An arginine, one of a pair set a helical turn apart, stands out in the largely nonpolar site on this target, an ArsR-type helix-turn-helix protein from Pseudomonadota. The binder is a helical miniprotein of 64 residues.

Target sequence: MESKNALSKLSALAQENRLAVFRLLVRAGHDGLPAGEIAAALDVPPNTLSAQLNILSNANLIEGKRQGRSIIYTANYDAISGLIVFLMEDCCQGREEVCSPVMAAAQSACC

Starting binder: SEEDKEEAKRLIKALFMVAEDLKESGNKELARSLIAVLISLGKSVGMDDEFMKKLRKLYAELTQ

Folding the sequences together gives this model.
Amino acid sequence: MESKNALSKLSALAQENRLAVFRLLVRAGHDGLPAGEIAAALDVPPNTLSAQLNILSNANLIEGKRQGRSIIYTANYDAISGLIVFLMEDCCQGREEVCSPVMAAAQSACC
Amino acid sequence: SEEDKEEAKRLIKALFMVAEDLKESGNKELARSLIAVLISLGKSVGMDDEFMKKLRKLYAELTQ
């Protein structure tokens, strides 16, 4: 279940156009952006953007909140945290003793 | 498989860019955690030395 959710998110980010949308929303922070501003910033037709937003939303990488007549999209930072945990578990196969030394080595530039 | 390694490399590059954006938006702790995992994963899949240097450089910037 958690693996399926993580793979869905990774698949959603594995496409250049969807990645660009997600990155723009990460940079926009908690204020987010309406679809029109996203489309303008990325120079993308509205129908193409709508499809990308649906894929990202279905993967729970972004959230839409109605504000007046607009939907404001924001990046889901908890989704990023979930991906980090998932990747850490897969990398170490759930073995904390293996992961801890690797993380410490990465911090100390142990190569 | 060879195909799985190439997909993993593309993913590492994409997530590196997300980590850069997280740093720029003030989410330094999350960016640092993401980069740490990417360094480990990059070593596992044989990421090129030039890109590994980019990962380590960003990690160092986030621990300053």
């Amino acid at each position: 279940m958690e693996s399926k959710n993580a793979l869905s998110k990774l698949s959603a980010l594995a496409q250049e156009n969807r990645l660009a949308v997600f990155r723009l929303l990460v940079r926009a922070g908690h204020d987010g952006l309406p679809a029109g501003e996203i489309a303008a910033a990325l120079d993308v037709p509205p129908n193409t953007l709508s499809a990308q937003l649906n894929i990202l939303s279905n993967a729970n990488l972004i959230e839409g909140k109605r504000q007046g007549r607009s939907i404001i999209y924001t990046a889901n930072y908890d989704a990023i945290s979930g991906l980090i945990v998932f990747l850490m578990e897969d990398c170490c196969q759930g073995r904390e003793e293996v992961c801890s030394p690797v993380m410490a080595a990465a911090q100390s530039a142990c190569c | 498989s060879e195909e799985d390694k190439e997909e993993a490399k593309r993913l590492i590059k994409a997530l590196f860019m997300v980590a850069e954006d997280l740093k720029e938006s003030g989410n330094k702790e999350l960016a640092r955690s993401l980069i740490a995992v990417l360094i480990s994963l990059g070593k596992s899949v044989g990421m090129d030395d030039e890109f590994m240097k980019k990962l380590r450089k960003l990690y160092a910037e986030l621990t300053q």

All structures and binding effects described here come from computation, not laboratory measurement.

The binder's first helix lies along target L10, L19, F22 and V26 and reaches the arginines, R23 and R27. Its second helix covers target Y77, I80, S81, I84, L87 and M88. Each candidate adds binder mutations to the working design, the best so far, which is initially the starting binder.

## Candidate 1: L11F + L34I

Binder L11 touches target L10, and L34 touches target I84. The candidate is predicted to bind far more weakly than the working design. Both replacements keep those partners, but the binder shifts and loses contacts with target Y77, I80 and I84 at other positions. Preserving hydrophobicity apparently does not ensure fit.

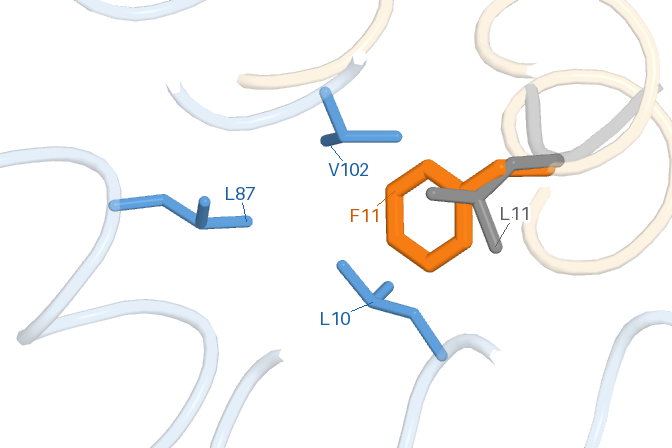
L11F near target L10, L87 and V102, with the old binder overlaid on the new pose; in close-ups, old side chains are gray, new ones orange and target residues blue. In every panel, a dashed line is a polar contact in that particular model; the text counts only contacts that most of the models share.

## Candidate 2: N27H + K43E

Binder N27, in a loop, rests against target Y77, while K43 has no steady partner. The pair has a roughly neutral influence on predicted binding and is not kept. H27 retains Y77 and E43 remains free, suggesting some tolerance at both positions.

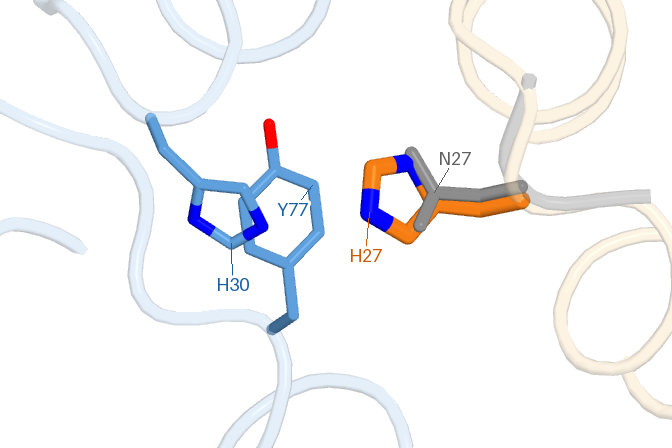
N27H beside target H30 and Y77.

## Candidate 3: D21E + I39V

Binder D21 contacts target V26 and forms salt bridges with R23 and R27; I39 makes no lasting contact. The modelled interface is much poorer. E21 keeps both bridges, and binder M17 even gains a backbone hydrogen bond to R23, so the contacts do not explain the loss.

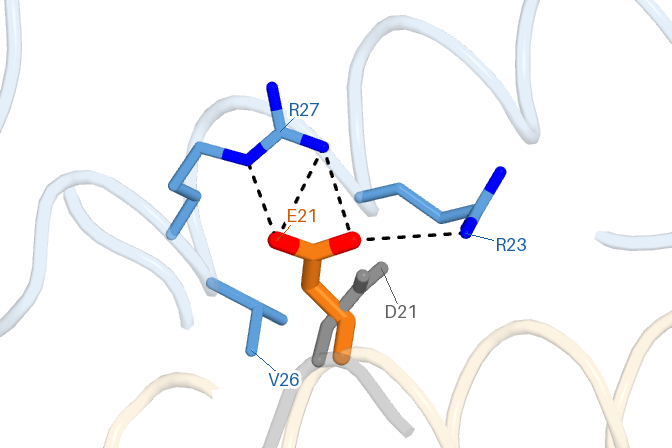
D21E with target R23, V26 and R27.

## Candidate 4: L22F + A36L

Binder L22 sits against target V26, Y77 and I80, while A36 lacks a steady partner. The computed interaction is essentially unaffected, and the working design stays. In a shifted pose, F22 keeps the same neighbors and L36 grazes target M88. The patch seems to accommodate a ring without rewarding it.

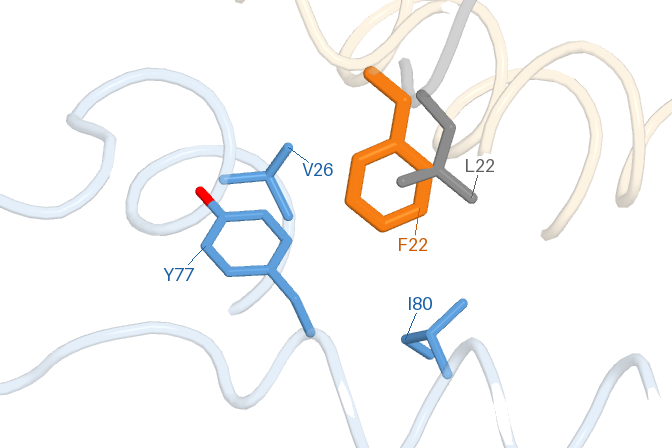
L22F among target V26, Y77 and I80.

## Candidate 5: S25H + Y59S

Binder S25 brushes target V26 and R27; Y59, in the third helix, has no regular target contact. Predicted binding goes down. H25 still only brushes its neighbors, while the binder moves and its N27 loses target Y77. Either a bulkier residue 25 or altered packing within the binder could be responsible.

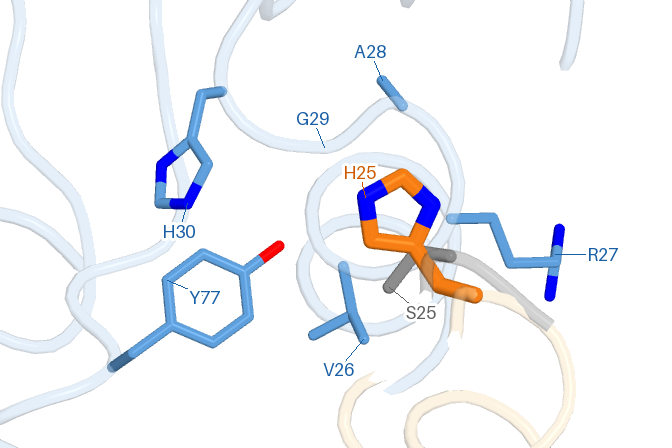
S25H near target V26, R27, H30 and Y77.

## Candidate 6: A14D + L41R

Binder A14 touches target L19, and L41 touches target L87. Candidate and working design are expected to bind about equally, so neither mutation is kept. D14 stays against L19, R41 trades L87 for a salt bridge with target D90, and binder S25 settles against target R27. Gains may offset the lost nonpolar contact.

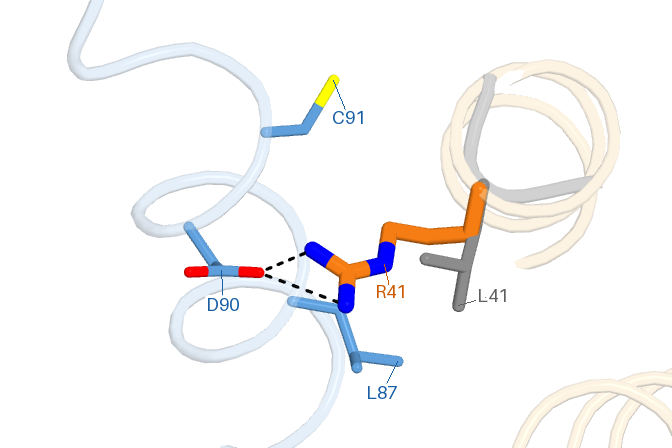
L41R near target L87, D90 and C91.

## Candidate 7: M17I + L22Y

Binder M17 lies along target R23, and L22 meets target V26, Y77 and I80. These mutations strongly disfavor binding in the model, which finds no reliable placement. Since phenylalanine was tolerated at 22, tyrosine's hydroxyl is one suspect; isoleucine's branching near the backbone at 17 is another.

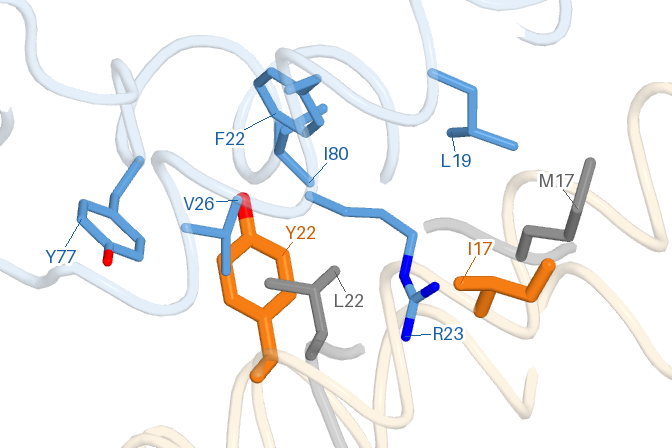
L22Y and M17I with target L19, F22, R23, V26, Y77 and I80.

## Candidate 8: M17E + K43L

Binder M17 contacts target R23, whereas K43 has no consistent partner. The predicted interface is far worse. E17 forms a salt bridge with R23, and L43 gains no contact. Position 17 may suit a nonpolar group against the arginine's carbon chain better than a second acid near binder D21, although K43L could contribute.

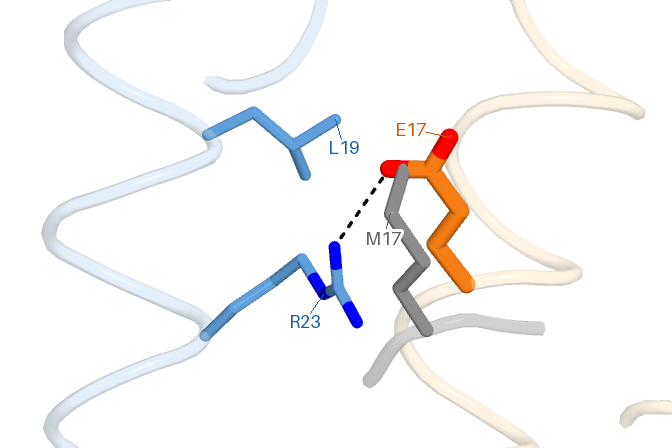
M17E beside target L19 and R23.

## Candidate 9: A14I + L34P

Binder A14 faces target L19, and L34 faces target I84. The modelled interaction suffers severely. No dependable pose emerges. Proline lacks the backbone hydrogen that a helix needs and probably disrupts the second helix, leaving the effect of A14I unknown.

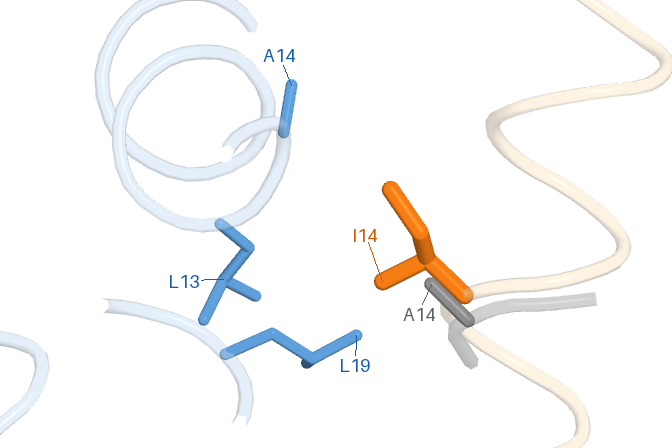
A14I near target L13, A14 and L19.

## Candidate 10: L30N + L34R

Binder L30 nestles among target Y77, I80, S81 and I84, and L34 shares I84. Computed binding falls sharply. The binder cannot be placed with confidence, plausibly because polar and charged groups now face a mostly hydrophobic surface.

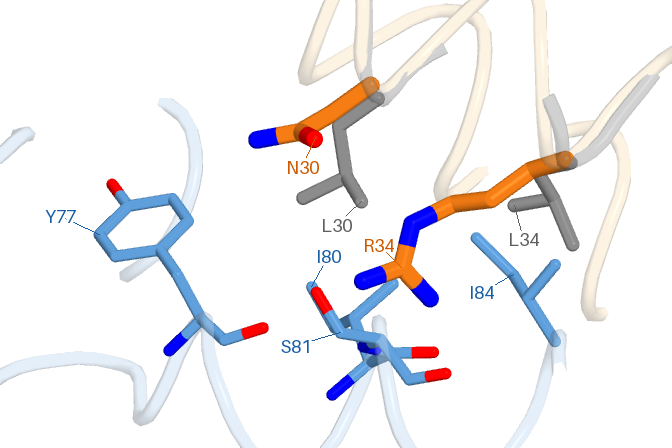
L30N and L34R, overlaid on the earlier pose, with target Y77, I80, S81 and I84.

## Candidate 11: L11F + L30Y

Binder L11 contacts target L10, while L30 spans target Y77, I80, S81 and I84. This candidate is predicted to bind much more weakly. F11 adds target A14, and binder S40 reaches target C91, but Y30 retains only Y77. Poor fit of the ring at 30 is a likely cause, though L11F also appeared in the weak first candidate.

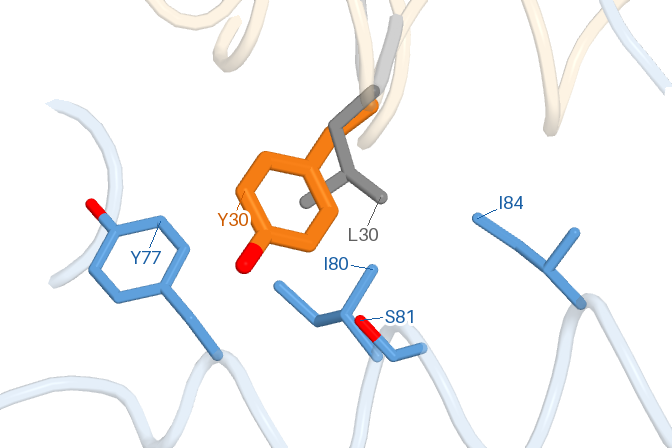
L30Y with target Y77, I80, S81 and I84.

## Candidate 12: M17L + V18I

Binder M17 rests on target R23, and V18 on target F22. Together the mutations favor predicted binding, and this becomes the working design. The pose adjusts, L17 keeps R23, and I18 reaches target L13 and L19 as well as F22. Isoleucine's extra carbon may fill this hydrophobic patch better, but neither mutation is tested alone.

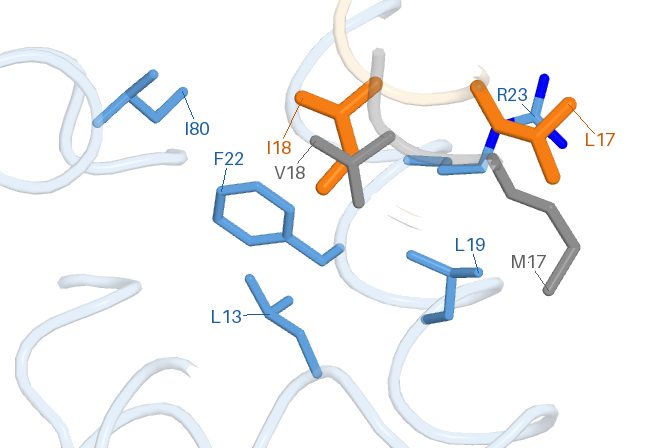
V18I and M17L with target L13, L19, F22, R23 and I80.

## Candidate 13: L30F + L34W

In the new working design, binder L30 still meets target Y77, I80, S81 and I84, with L34 also on I84. The interface is predicted to be far poorer. No credible arrangement is found. Both replacements are hydrophobic, so excess bulk is the likelier problem.

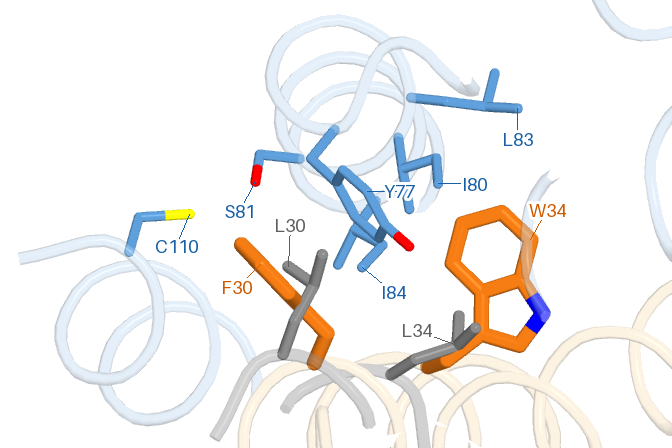
L30F and L34W near target Y77, I80, S81 and I84.

## Candidate 14: A8W + L41V

Binder A8 grazes target M103, and L41 now contacts target L87, C91 and M103. The predicted interaction hardly changes, and the pair is set aside. As the binder shifts, W8 reaches target L10 and L87 and binder L11 gains target A14, but V41 only skims L87. Packing gained on one helix may balance packing lost on the other.

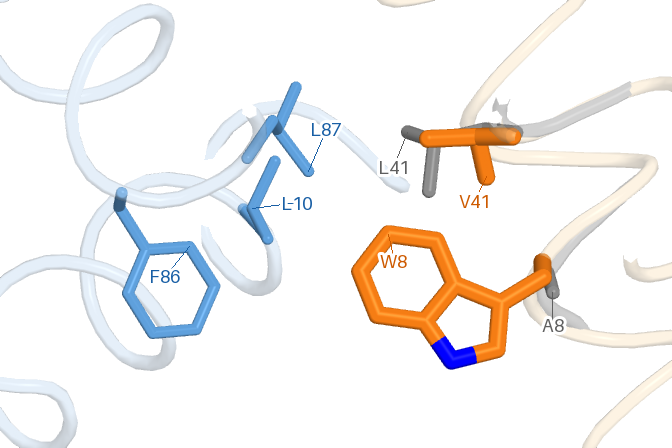
A8W and L41V near target L10, F86 and L87, with the old binder overlaid on the new pose.

## Candidate 15: K5D + L30W

Binder K5 has no steady partner, while L30 lies among target Y77, I80, S81 and I84. Modelled binding drops steeply. D5 stays free, W30 keeps only S81 and I84, and binder L41 loses target L87 and C91. The large ring probably displaces the second helix.

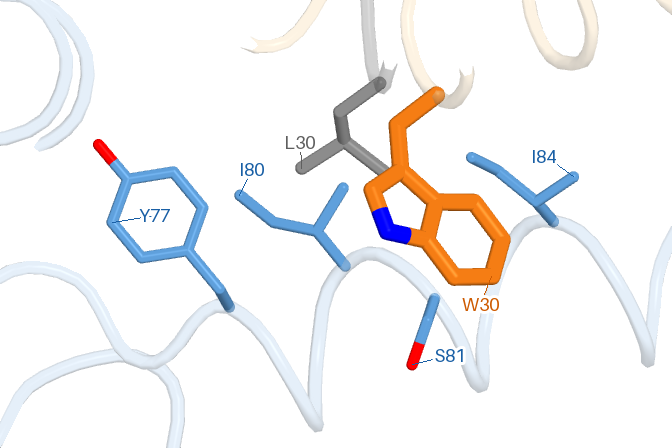
L30W with target Y77, I80, S81 and I84.

## Candidate 16: D21E + L22F

Binder D21 bridges target R23 and R27, and L22 touches target V26, Y77 and I80. The candidate is expected to bind far less tightly. Both replacements keep their partners, and binder L17 gains a backbone hydrogen bond to R23, but the pose moves, separating binder N27 from Y77 and L41 from target C91. With L22F tolerated earlier and D21E present in two large losses, glutamate's extra length is the stronger suspect.

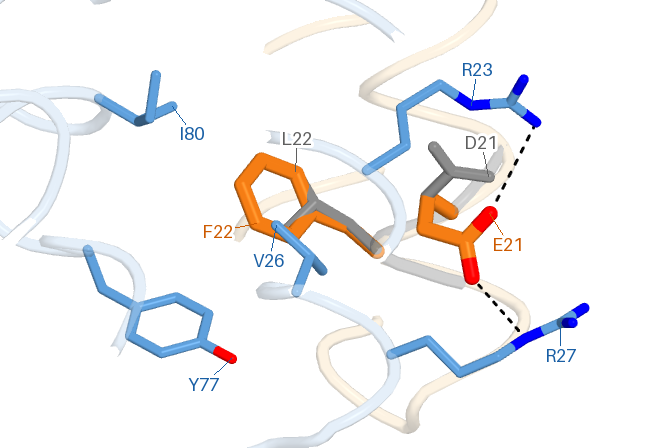
D21E and L22F with target R23, V26, R27, Y77 and I80, the old binder overlaid on the new pose.

## Candidate 17: L15A + L30P

Binder L15 lightly touches target L10, L13 and L87; L30 contacts target Y77, I80, S81 and I84. The pair weighs heavily against predicted binding. No trustworthy pose remains. Proline likely sacrifices leucine's packing and may distort the helix, while alanine could leave a cavity.

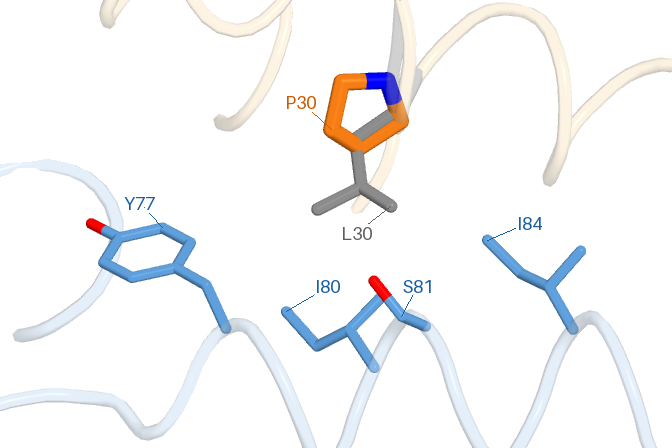
L30P, overlaid on the earlier pose, with target Y77, I80, S81 and I84.

## Candidate 18: L11Y + K13R

Binder L11 touches target L10, and K13 has no stable target contact. The computed interface is better, and both mutations are carried forward. Y11 contacts L10 and target A14 and hydrogen bonds to target S11, while R13 remains free. The pose shifts, and binder L41 loses target C91. Tyrosine's hydroxyl, which phenylalanine lacks, plausibly helps, although K13R cannot be discounted.

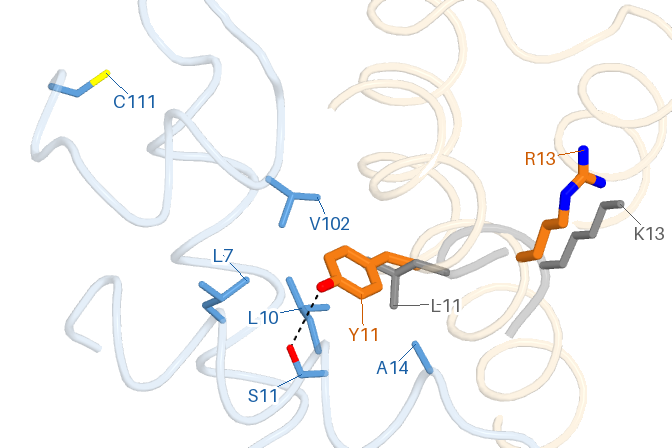
L11Y and K13R near target L7, L10, S11 and A14.

## What the target favors

The best design overall is candidate 18, carrying L11Y + K13R + M17L + V18I. It is predicted to bind better than the starting binder, with a confidently modelled interface.

Final binder: SEEDKEEAKRYIRALFLIAEDLKESGNKELARSLIAVLISLGKSVGMDDEFMKKLRKLYAELTQ

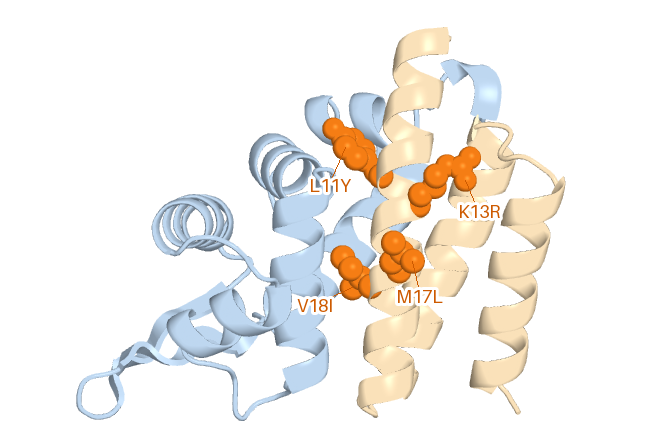
The final complex, with the target pale blue, the binder pale orange and the mutated side chains as orange spheres.

On the binder's first helix, the predictions favor tyrosine at 11 to reach target L10, S11 and A14, leucine at 17 along R23, and isoleucine at 18 against L13, L19 and F22. Aspartate at 21 suits the target's two arginines, and a nonpolar residue at 22 covers V26, Y77 and I80.

On the second helix, they favor leucines at 30 and 34 around target I84, with binder V37 continuing the hydrophobic stripe to target L87 and M88. Binder positions 27 and 41 appear more forgiving. Because mutations come in pairs, these preferences are inferences, but the predictions argue against glutamate at 17 or 21, even with salt bridges formed, and against rings, polar groups or proline at 30 and 34.